The target was the carboxysome shell protein CsoS1 from Prochlorococcus marinus: MASETMGIALGMIETRGLVPAIEAADAMTKAAEVRLIGREFVGGGYVTVLVRGETGAVNAAVRAGADACERVGDGLVAAHIIARPHREVEPALGNGNFLGQKD

The starting binder was an antibody Fv: VH: EVQLQESGPSLVKPSQTLSLTCSVTGDSVSSGLWSWIRKFPGNKLEYMGYIMLFNIKEYHPSLKSRISITRDTSKNQYYLQLNSVTTEDTATYYCAREAMEYWGQGTSVTVSS VL: DIVLTQSPATLSVTPGDSVSLSCRASQSVDFFLHWYQQKSHESPRLLIKYARRSVSGIPSRFSGSGSGTDFTLSINSVETEDFGMYFCQQSYGDNWTFGGGTKLEIK

Co-folded model of the target and the binder:
């Protein structure tokens, strides 16, 4: 069986505010074959956008997302790639349930 | 504005555990990426590890067997534990926030008999 | 295991000179390269993030360039407060490393 996560890499972009996060998410998913697993709205107005895919695709997505959100009001806080997340982290990442959830 | 402050012992004996606290104001330790960095005598910097969202943690490979980074969101603090220290762990220890824009002042730790 | 090699180890200049500091990575770190300044008895100070991005509160005389394996920090018209240590740091993947540093000192 191929990887249960559509590739094992995790890409993250933290933004100042929701609008840059939307810009980043749009750019990431258009730039490469990655799955947007959601976004985490955290205190202080920061938002983290998460994608999964193969390492090369995640790298391309994070580069594109970082470029896109920085053009929106100094929107880029941080960008990060984890090539192989620990097995223990996988339950918290789930299938995106913690991001985009309406309830 | 975000402020970080390290606290803990300045002297630790070999084979003991070094425990440091980073107290954070102006931001929540439950969000973002929070790291520990140390500076050895001779101006060499080492990135020790970090903790971020979803309890994701990464540690420098040379430290993985004896390092632990944890946090307490109710106190808005995060912690460094380094087990089995030797004199080679003598350094100034810093806590810092993502992209390392915000750093603590640093705390000098000497490992000596 | 990504090694960052900074050159030169020491750079002696007169205030007003323009200088470039080099950081070379043993393998590509894409744009995940940052520059720090550390003066004696102070915490490191972030100057440039993600190769070329400015940081709030940092004088415009500091700029960064490069991608992949070769990176440069440029200081246009060095001022007396600029003397100290400069470090590059990469945040590619999960094993983040610092370079060995360049000392910028008065000639």
């Amino acid at each position: 069986m191929a990887s249960e996560t559509m590739g094992i890499a995790l890409g993250m972009i933290e933004t100042r505010g929701l609008v840059p996060a939307i810009e980043a998410a749009d750019a990431m998913t258009k730039a490469a074959e990655v799955r947007l697993i959601g976004r985490e709205f955290v205190g202080g107005g920061y938002v983290t956008v998460l994608v999964r895919g193969e390492t090369g695709a995640v790298n391309a997505a994070v580069r594109a997302g970082a470029d896109a959100c920085e053009r929106v009001g100094d929107g880029l806080v941080a960008a990060h790639i984890i090539a192989r997340p620990h097995r223990e982290v996988e339950p918290a990442l789930g299938n995106g349930n913690f991001l985009g959830q309406k309830d | 504005e975000v402020q970080l402050q390290e606290s803990g012992p300045s002297l630790v004996k070999p084979s003991q555990t070094l425990s440091l606290t980073c107290s954070v104001t102006g931001d929540s330790v439950s969000s973002g990426l929070w790291s520990w960095i140390r500076k050895f005598p001779g101006n060499k910097l080492e990135y020790m590890g970090y903790i971020m969202l979803f309890n994701i943690k990464e540690y420098h490979p040379s430290l993985k067997s004896r390092i632990s980074i944890t946090r307490d969101t109710s106190k808005n603090q995060y912690y460094l534990q380094l087990n089995s220290v030797t004199t080679e762990d003598t350094a100034t220890y810093y806590c810092a926030r993502e992209a390392m824009e915000y750093w603590g002042q640093g705390t000098s730790v000497t490992v000596s008999s | 295991d990504i090694v960052l090699t900074q050159s030169p180890a020491t750079l002696s200049v007169t205030p007003g000179d323009s200088v470039s500091l080099s950081c070379r990575a043993s393998q590509s770190v894409d744009f995940f390269l940052h520059w720090y300044q550390q003066k004696s008895h102070e915490s490191p100070r972030l100057l440039i993030k993600y190769a070329r991005r400015s940081v709030s509160g940092i004088p415009s005389r500091f700029s960064g360039s490069g991608s992949g394996t070769d990176f440069t920090l440029s200081i246009n018209s060095v001022e007396t407060e600029d003397f100290g240590m400069y470090f590059c740091q990469q945040s590619y993947g999960d094993n983040w490393t610092f370079g060995g540093g360049t000392k910028l000192e008065i000639k």

The site spanned strands of CsoS1, including a largely hydrophobic stretch from Val77 to Ile82, and nearby helices, one bearing the charged Arg63, Asp67 and Glu70. Antibody residues are marked HC (heavy chain) or LC (light chain), and unmarked residues belong to the target. Numbering runs sequentially along each chain and follows no antibody scheme. All structures were predicted, and every binding outcome was computed from them rather than measured.

Round 1 tested HC p.Ser31Gln, and predicted affinity stayed about level. Serine and glutamine both rested against Val42 from CDR-H1, so the longer side chain found no new partner. The starting design remained the parent, the best design so far and the basis for the next substitution.

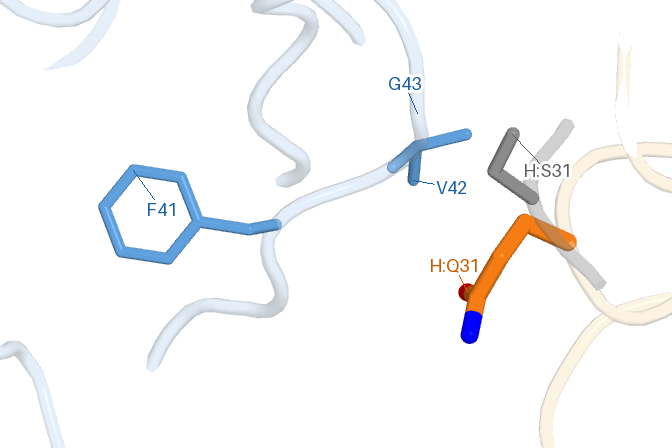
HC p.Ser31Gln beside Phe41, Val42 and Gly43, with the old side chain gray, the new one orange and target residues blue. The close-ups each come from a single predicted structure, whose polar contacts are dashed; the text counts only contacts that most of the models share.

In round 2, LC p.Arg53Val raised predicted affinity. This CDR-L2 arginine had formed salt bridges with Asp67 and Glu70 and lain against Glu70 and Leu76, whereas valine kept only the packing against Glu70. Because LC Arg52 already paired with the same acids, a second arginine may have added little while crowding positive charges together. This variant became the parent.

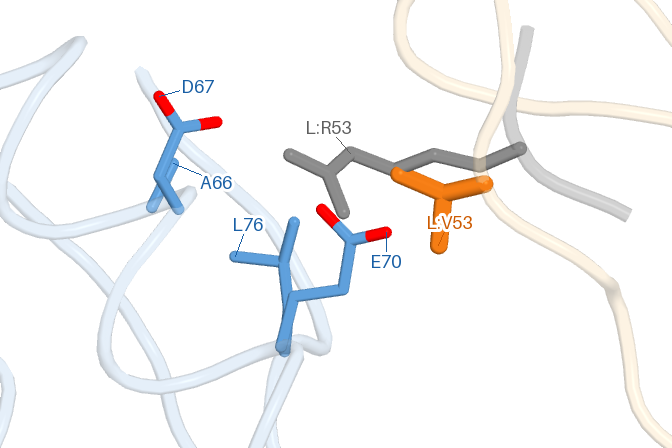
LC p.Arg53Val with Ala66, Asp67, Glu70 and Leu76 of the target.

Round 3 introduced LC p.Phe31Leu/p.Phe32Asn, and the modelled interaction became far weaker. In the parent's CDR-L1, LC Phe31 covered Val62, Arg63 and Ala66 on the helix, while LC Phe32 covered Ala79 and Ile81 on the strand. The variant could not be placed reliably on the target. Losing broad aromatic surfaces is a plausible cause, although the two substitutions were not separated.

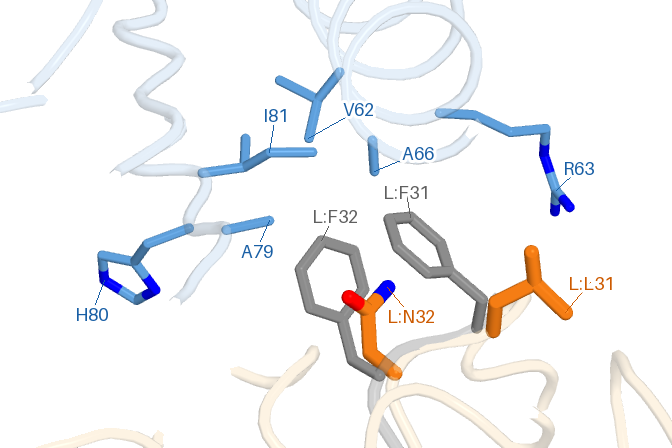
LC p.Phe31Leu/p.Phe32Asn laid onto the parent's pose, near Val62, Arg63, Ala66, Ala79 and Ile81.

The round 4 variant, LC p.Tyr50His/p.Arg52Lys, was predicted to bind more weakly. LC Tyr50 had lain over Ala78 and Ala79 and hydrogen-bonded to the Ala79 backbone, and LC Arg52 had paired with Asp67 and Glu70. The antibody now adopted a different pose, with histidine touching and hydrogen-bonding to Glu54 and lysine lacking a stable partner. Keeping a ring and a positive charge was not enough to preserve the arrangement.

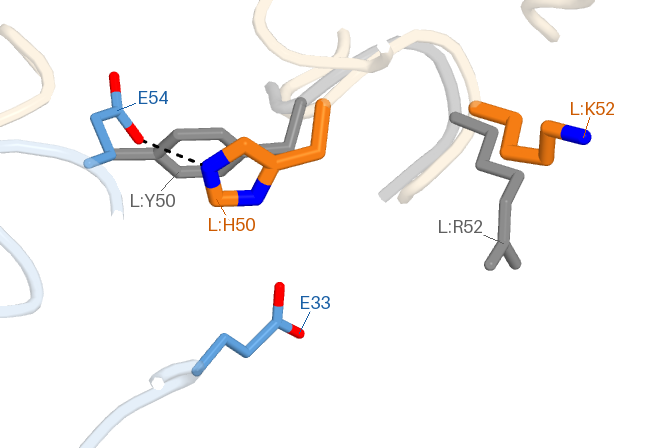
LC p.Tyr50His/p.Arg52Lys near Glu33 and Glu54, with the parent laid onto the new pose.

With HC p.Ser31Asn/p.Ala99Pro in round 5, predicted affinity fell. Asparagine kept the Val42 contact, while in CDR-H3 the proline met Val77 instead of alanine's partner, Ala78. Proline restricts the backbone and may have reshaped the loop, but it was not tested alone.

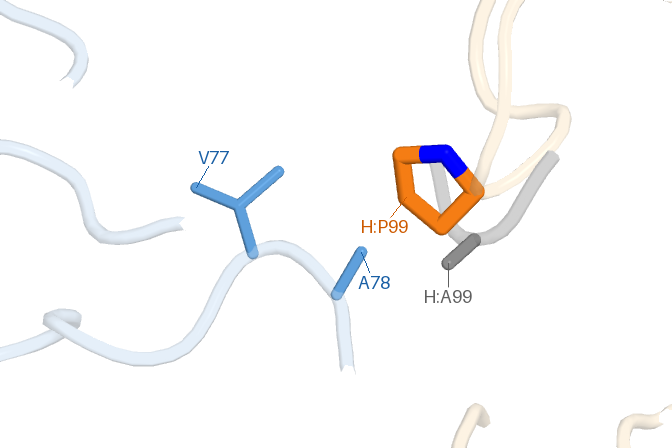
HC p.Ala99Pro beside Val77 and Ala78.

Round 6, LC p.Tyr50Phe/p.Gly93Ala, was predicted to be strongly deleterious. Phenylalanine still covered Ala78 and Ala79 and also reached Leu76, but the hydrogen bond to the Ala79 backbone was gone. In CDR-L3, alanine lost the glycine's faint contact with His80. Elsewhere, LC Phe32 gained Val62, and LC Lys49 was no longer near the like-charged Arg16. These apparent gains did not compensate, which suggests that the tyrosine hydroxyl, the glycine's flexibility or both mattered.

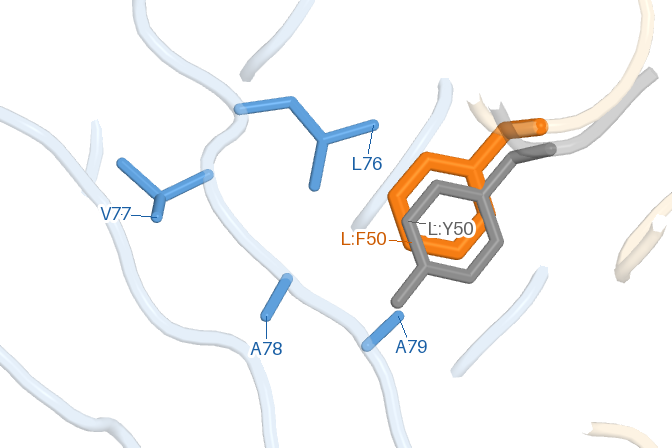
LC p.Tyr50Phe with Leu76, Val77, Ala78 and Ala79.

Round 7 made the single substitution LC p.Tyr92Asp, and predicted affinity dropped sharply. The CDR-L3 tyrosine had only grazed Asn59, and aspartate made no lasting contact, so the contacts do not explain a loss this large. The ring may have supported neighbouring loops, or the new charge may have been poorly accommodated.

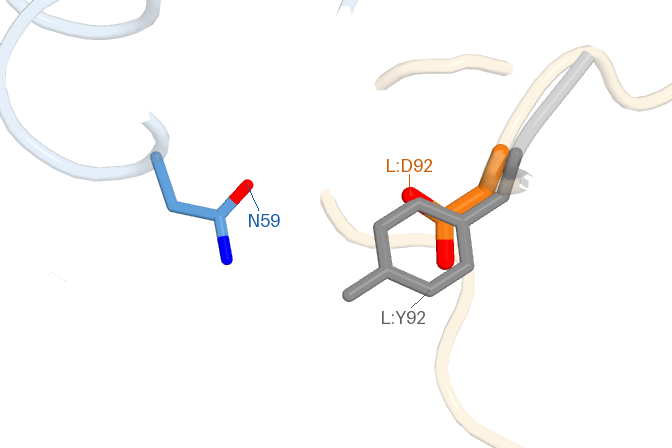
LC p.Tyr92Asp near the target's Asn59.

In round 8, HC p.Ser31Thr/LC p.Phe31Tyr was predicted to be roughly neutral. The pose changed, however. Threonine left Val42 to lie against Arg63, hydrogen-bonding to it and making a backbone hydrogen bond with Asn59. The tyrosine kept none of LC Phe31's helix contacts and found no steady replacement. Similar predicted affinity can thus conceal a different binding mode. The parent was retained.

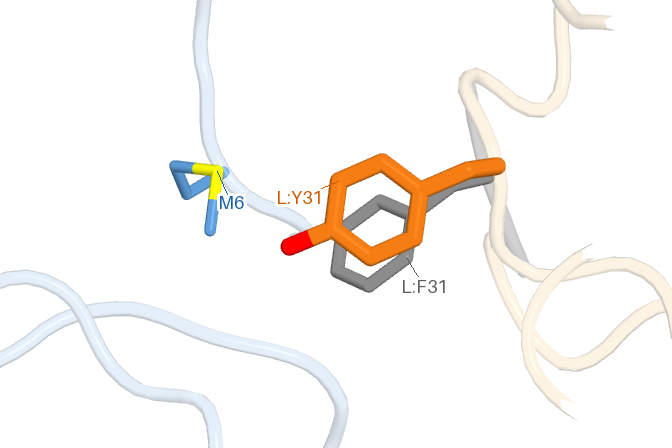
LC p.Phe31Tyr and the target's Met6, with the parent laid onto the new pose.

HC p.Phe54Tyr, in round 9, left the modelled interaction about as strong as before. The CDR-H2 phenylalanine sat against Leu50, Ala92 and Leu93. Tyrosine kept the leucines, lost Ala92, and gained packing and a hydrogen bond with Glu40. A hydroxyl must give up water to form such a bond, so gain and cost may have cancelled. The substitution was not kept.

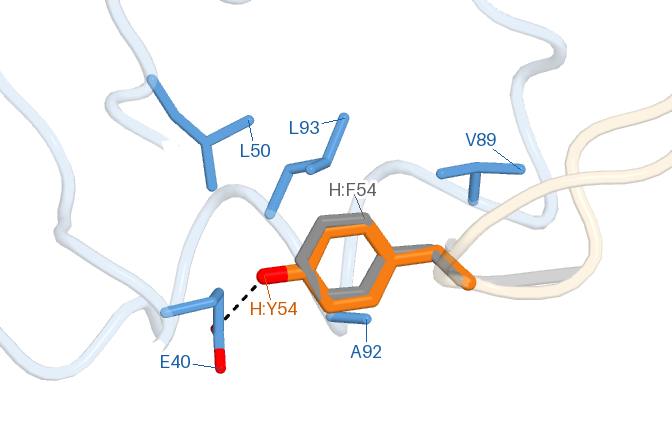
HC p.Phe54Tyr among Glu40, Leu50, Val89, Ala92 and Leu93.

Round 10 tried LC p.Phe31Leu/p.Tyr50Leu, which was predicted to bind far more weakly. The parent's rings had covered the helix at Val62, Arg63 and Ala66 and the strand at Ala78 and Ala79, and no dependable pose emerged without them. Leucine is hydrophobic but offers neither a flat face nor a hydroxyl for the Ala79 backbone, so hydrophobicity alone seemed insufficient for this pair.

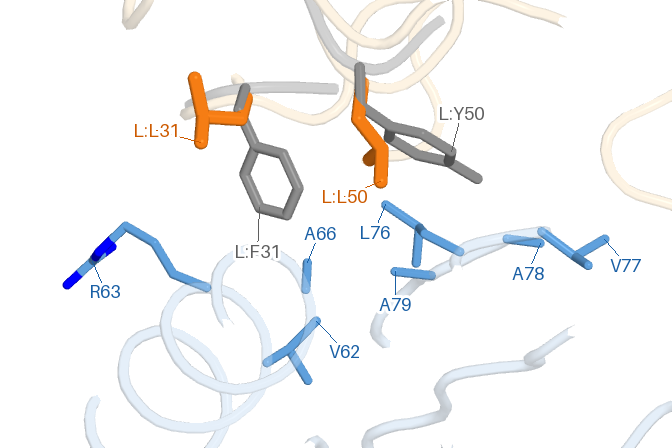
LC p.Phe31Leu/p.Tyr50Leu with Val62, Arg63, Ala66 and Leu76 through Ala79.

For HC p.Phe54Leu/LC p.Tyr50Glu in round 11, predicted affinity fell steeply. The antibody's placement was uncertain, leaving only the old contacts to reason from. Leucine shrank the side chain facing Leu50, Ala92 and Leu93, and glutamate put a charge where tyrosine had covered the nonpolar Ala78 and Ala79. Either change could have been costly.

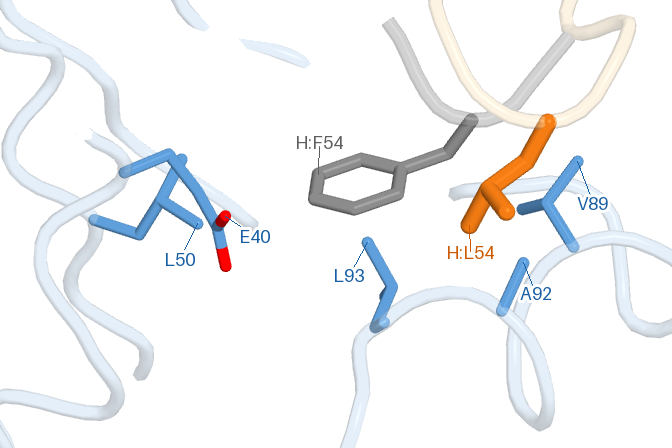
HC p.Phe54Leu laid onto the parent's pose, among Glu40, Leu50, Val89, Ala92 and Leu93.

Round 12 brought HC p.Ser31Ala/p.Ile56Trp, with no appreciable change in predicted affinity. Alanine still touched Val42, so that contact did not require the serine hydroxyl. In CDR-H2, tryptophan kept isoleucine's partners, Ile82 and Val89, and extended to Pro85. There appeared to be room for bulk but little reward for it, and the parent stayed.

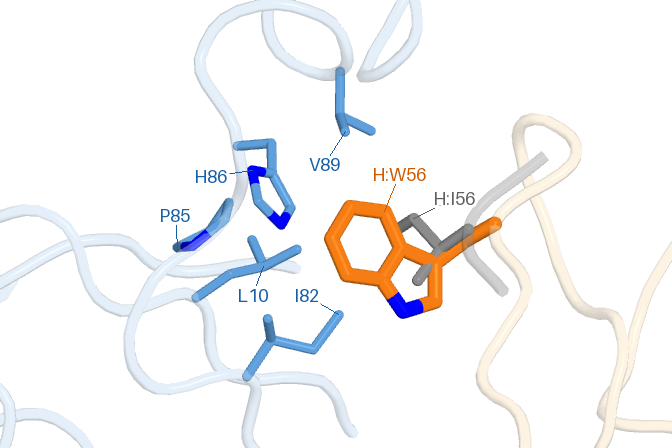
HC p.Ile56Trp with Leu10, Ile82, Pro85, His86 and Val89.

In round 13, HC p.Met52Ser/p.Arg97Thr made the modelled interaction much weaker. HC Met52 had nestled against Met12 and His80, and HC Arg97 in CDR-H3 had formed a salt bridge with Glu14. The variant yielded no trustworthy pose. Short, neutral, polar side chains probably could replace neither the packing nor the charge pair, though each one's share of the loss is unknown.

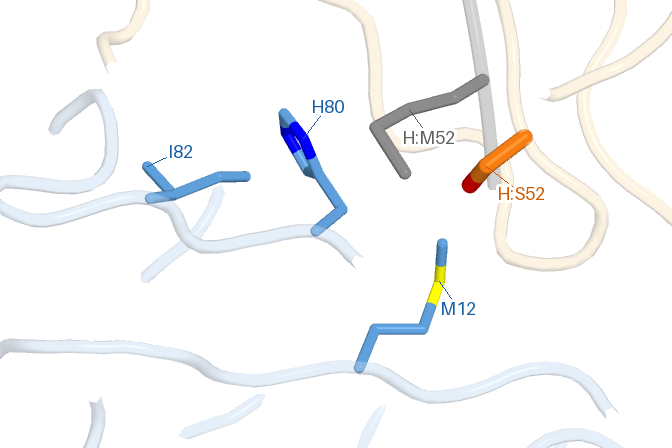
HC p.Met52Ser beside Met12, His80 and Ile82.

The round 14 variant, HC p.Asp27Leu/LC p.Trp96Phe, was predicted to bind more tightly. The CDR-H1 aspartate had no consistent partner, whereas leucine settled against Tyr46. In CDR-L3, phenylalanine kept tryptophan's contact with His80 using a smaller ring. LC Lys49 also ceased to lie near Arg16. The new hydrophobic contact is an attractive explanation, but neither substitution was isolated. Both joined LC Val53 in the new parent.

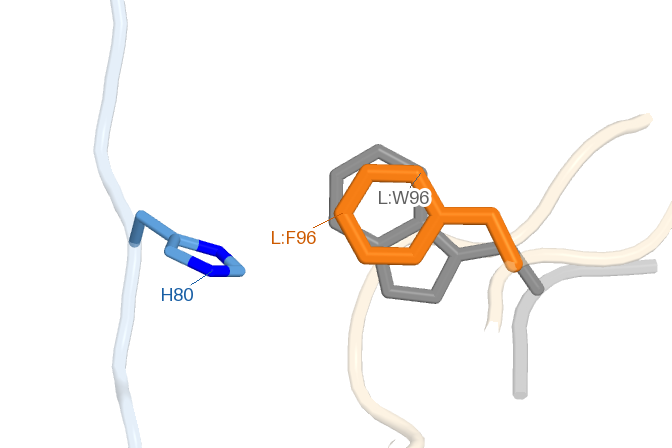
LC p.Trp96Phe beside the target's His80.

Round 15 tested HC p.Tyr102Trp/LC p.Lys49Leu and was predicted to be highly deleterious. Tryptophan made fuller contact with Tyr46, which tyrosine had only brushed. However, the framework residue LC Lys49 had hydrogen-bonded to the backbone of Leu76 and Val77, and leucine merely skimmed Val77. HC Met52 also lost His80, HC Phe54 lost Ala92, and HC Met100 lost Tyr46. The missing polar anchor or the bulkier ring may have disturbed the wider interface, and the pair was discarded.

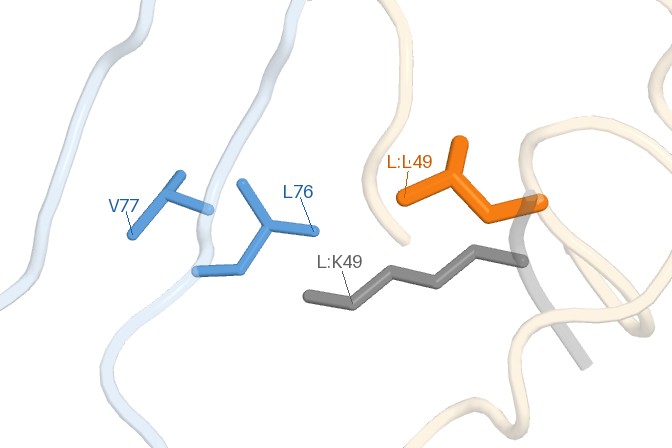
LC p.Lys49Leu with Leu76 and Val77.

With HC p.Glu101Lys/LC p.Ser56Arg in round 16, predicted affinity rose. The CDR-L2 serine had scarcely reached Asp74, while arginine formed a salt bridge with it, despite approaching the like-charged Arg16. Neither glutamate nor lysine at HC position 101 held a target contact, so any contribution there was presumably indirect. The salt bridge may have outweighed the repulsion, and both substitutions were carried forward.

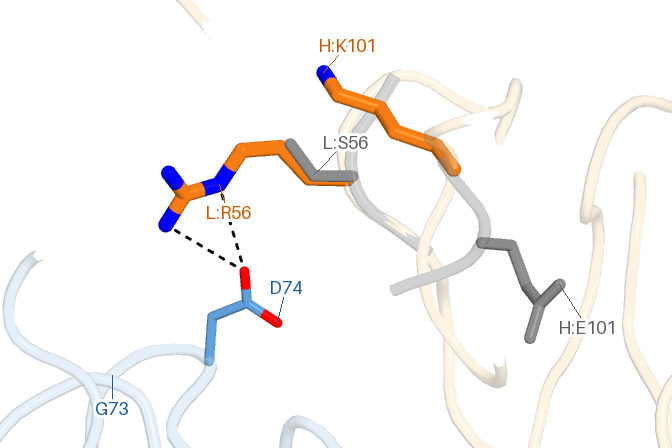
HC p.Glu101Lys/LC p.Ser56Arg with the target's Gly73 and Asp74.

The best design overall combined HC p.Asp27Leu/p.Glu101Lys with LC p.Arg53Val/p.Ser56Arg/p.Trp96Phe. Its interface was modelled with confidence, and it was predicted to bind far more tightly than the starting antibody.

Its sequence was: VH: EVQLQESGPSLVKPSQTLSLTCSVTGLSVSSGLWSWIRKFPGNKLEYMGYIMLFNIKEYHPSLKSRISITRDTSKNQYYLQLNSVTTEDTATYYCAREAMKYWGQGTSVTVSS VL: DIVLTQSPATLSVTPGDSVSLSCRASQSVDFFLHWYQQKSHESPRLLIKYARVSVRGIPSRFSGSGSGTDFTLSINSVETEDFGMYFCQQSYGDNFTFGGGTKLEIK

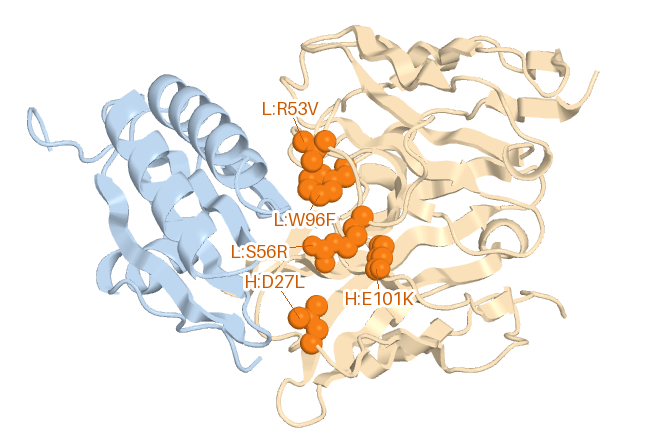
The whole final complex, with the target pale blue, the antibody pale orange and side chains that differ from the start as orange spheres.

Against CsoS1, the predictions favored broad hydrophobic coverage secured by well-placed polar groups. Aromatic rings at LC Phe31, LC Phe32 and LC Tyr50 covered the helix around Ala66 and the strand around Ala79, while HC Met52 and HC Phe54 occupied the surface from Met12 to Leu93. LC Tyr50 and LC Lys49 supplied hydrogen bonds to the target backbone. Complementary charges joined HC Arg97 to Glu14, LC Asp30 to Arg63, and LC Arg52 to Asp67 and Glu70. Predicted gains came with valine at LC 53, leucine at HC 27 alongside phenylalanine at LC 96, and arginine at LC 56 alongside lysine at HC 101.

The models tolerated several side chains at HC 31, tyrosine at HC 54 and tryptophan at HC 56. They disfavored aspartate at LC 92 and variants that traded interface rings for non-aromatic side chains, removed hydrogen bonds to the target backbone, shortened HC Met52 and HC Arg97, or put proline at HC 99. Most of those changes came in pairs, so the evidence is firmer against the combinations than against any one substitution.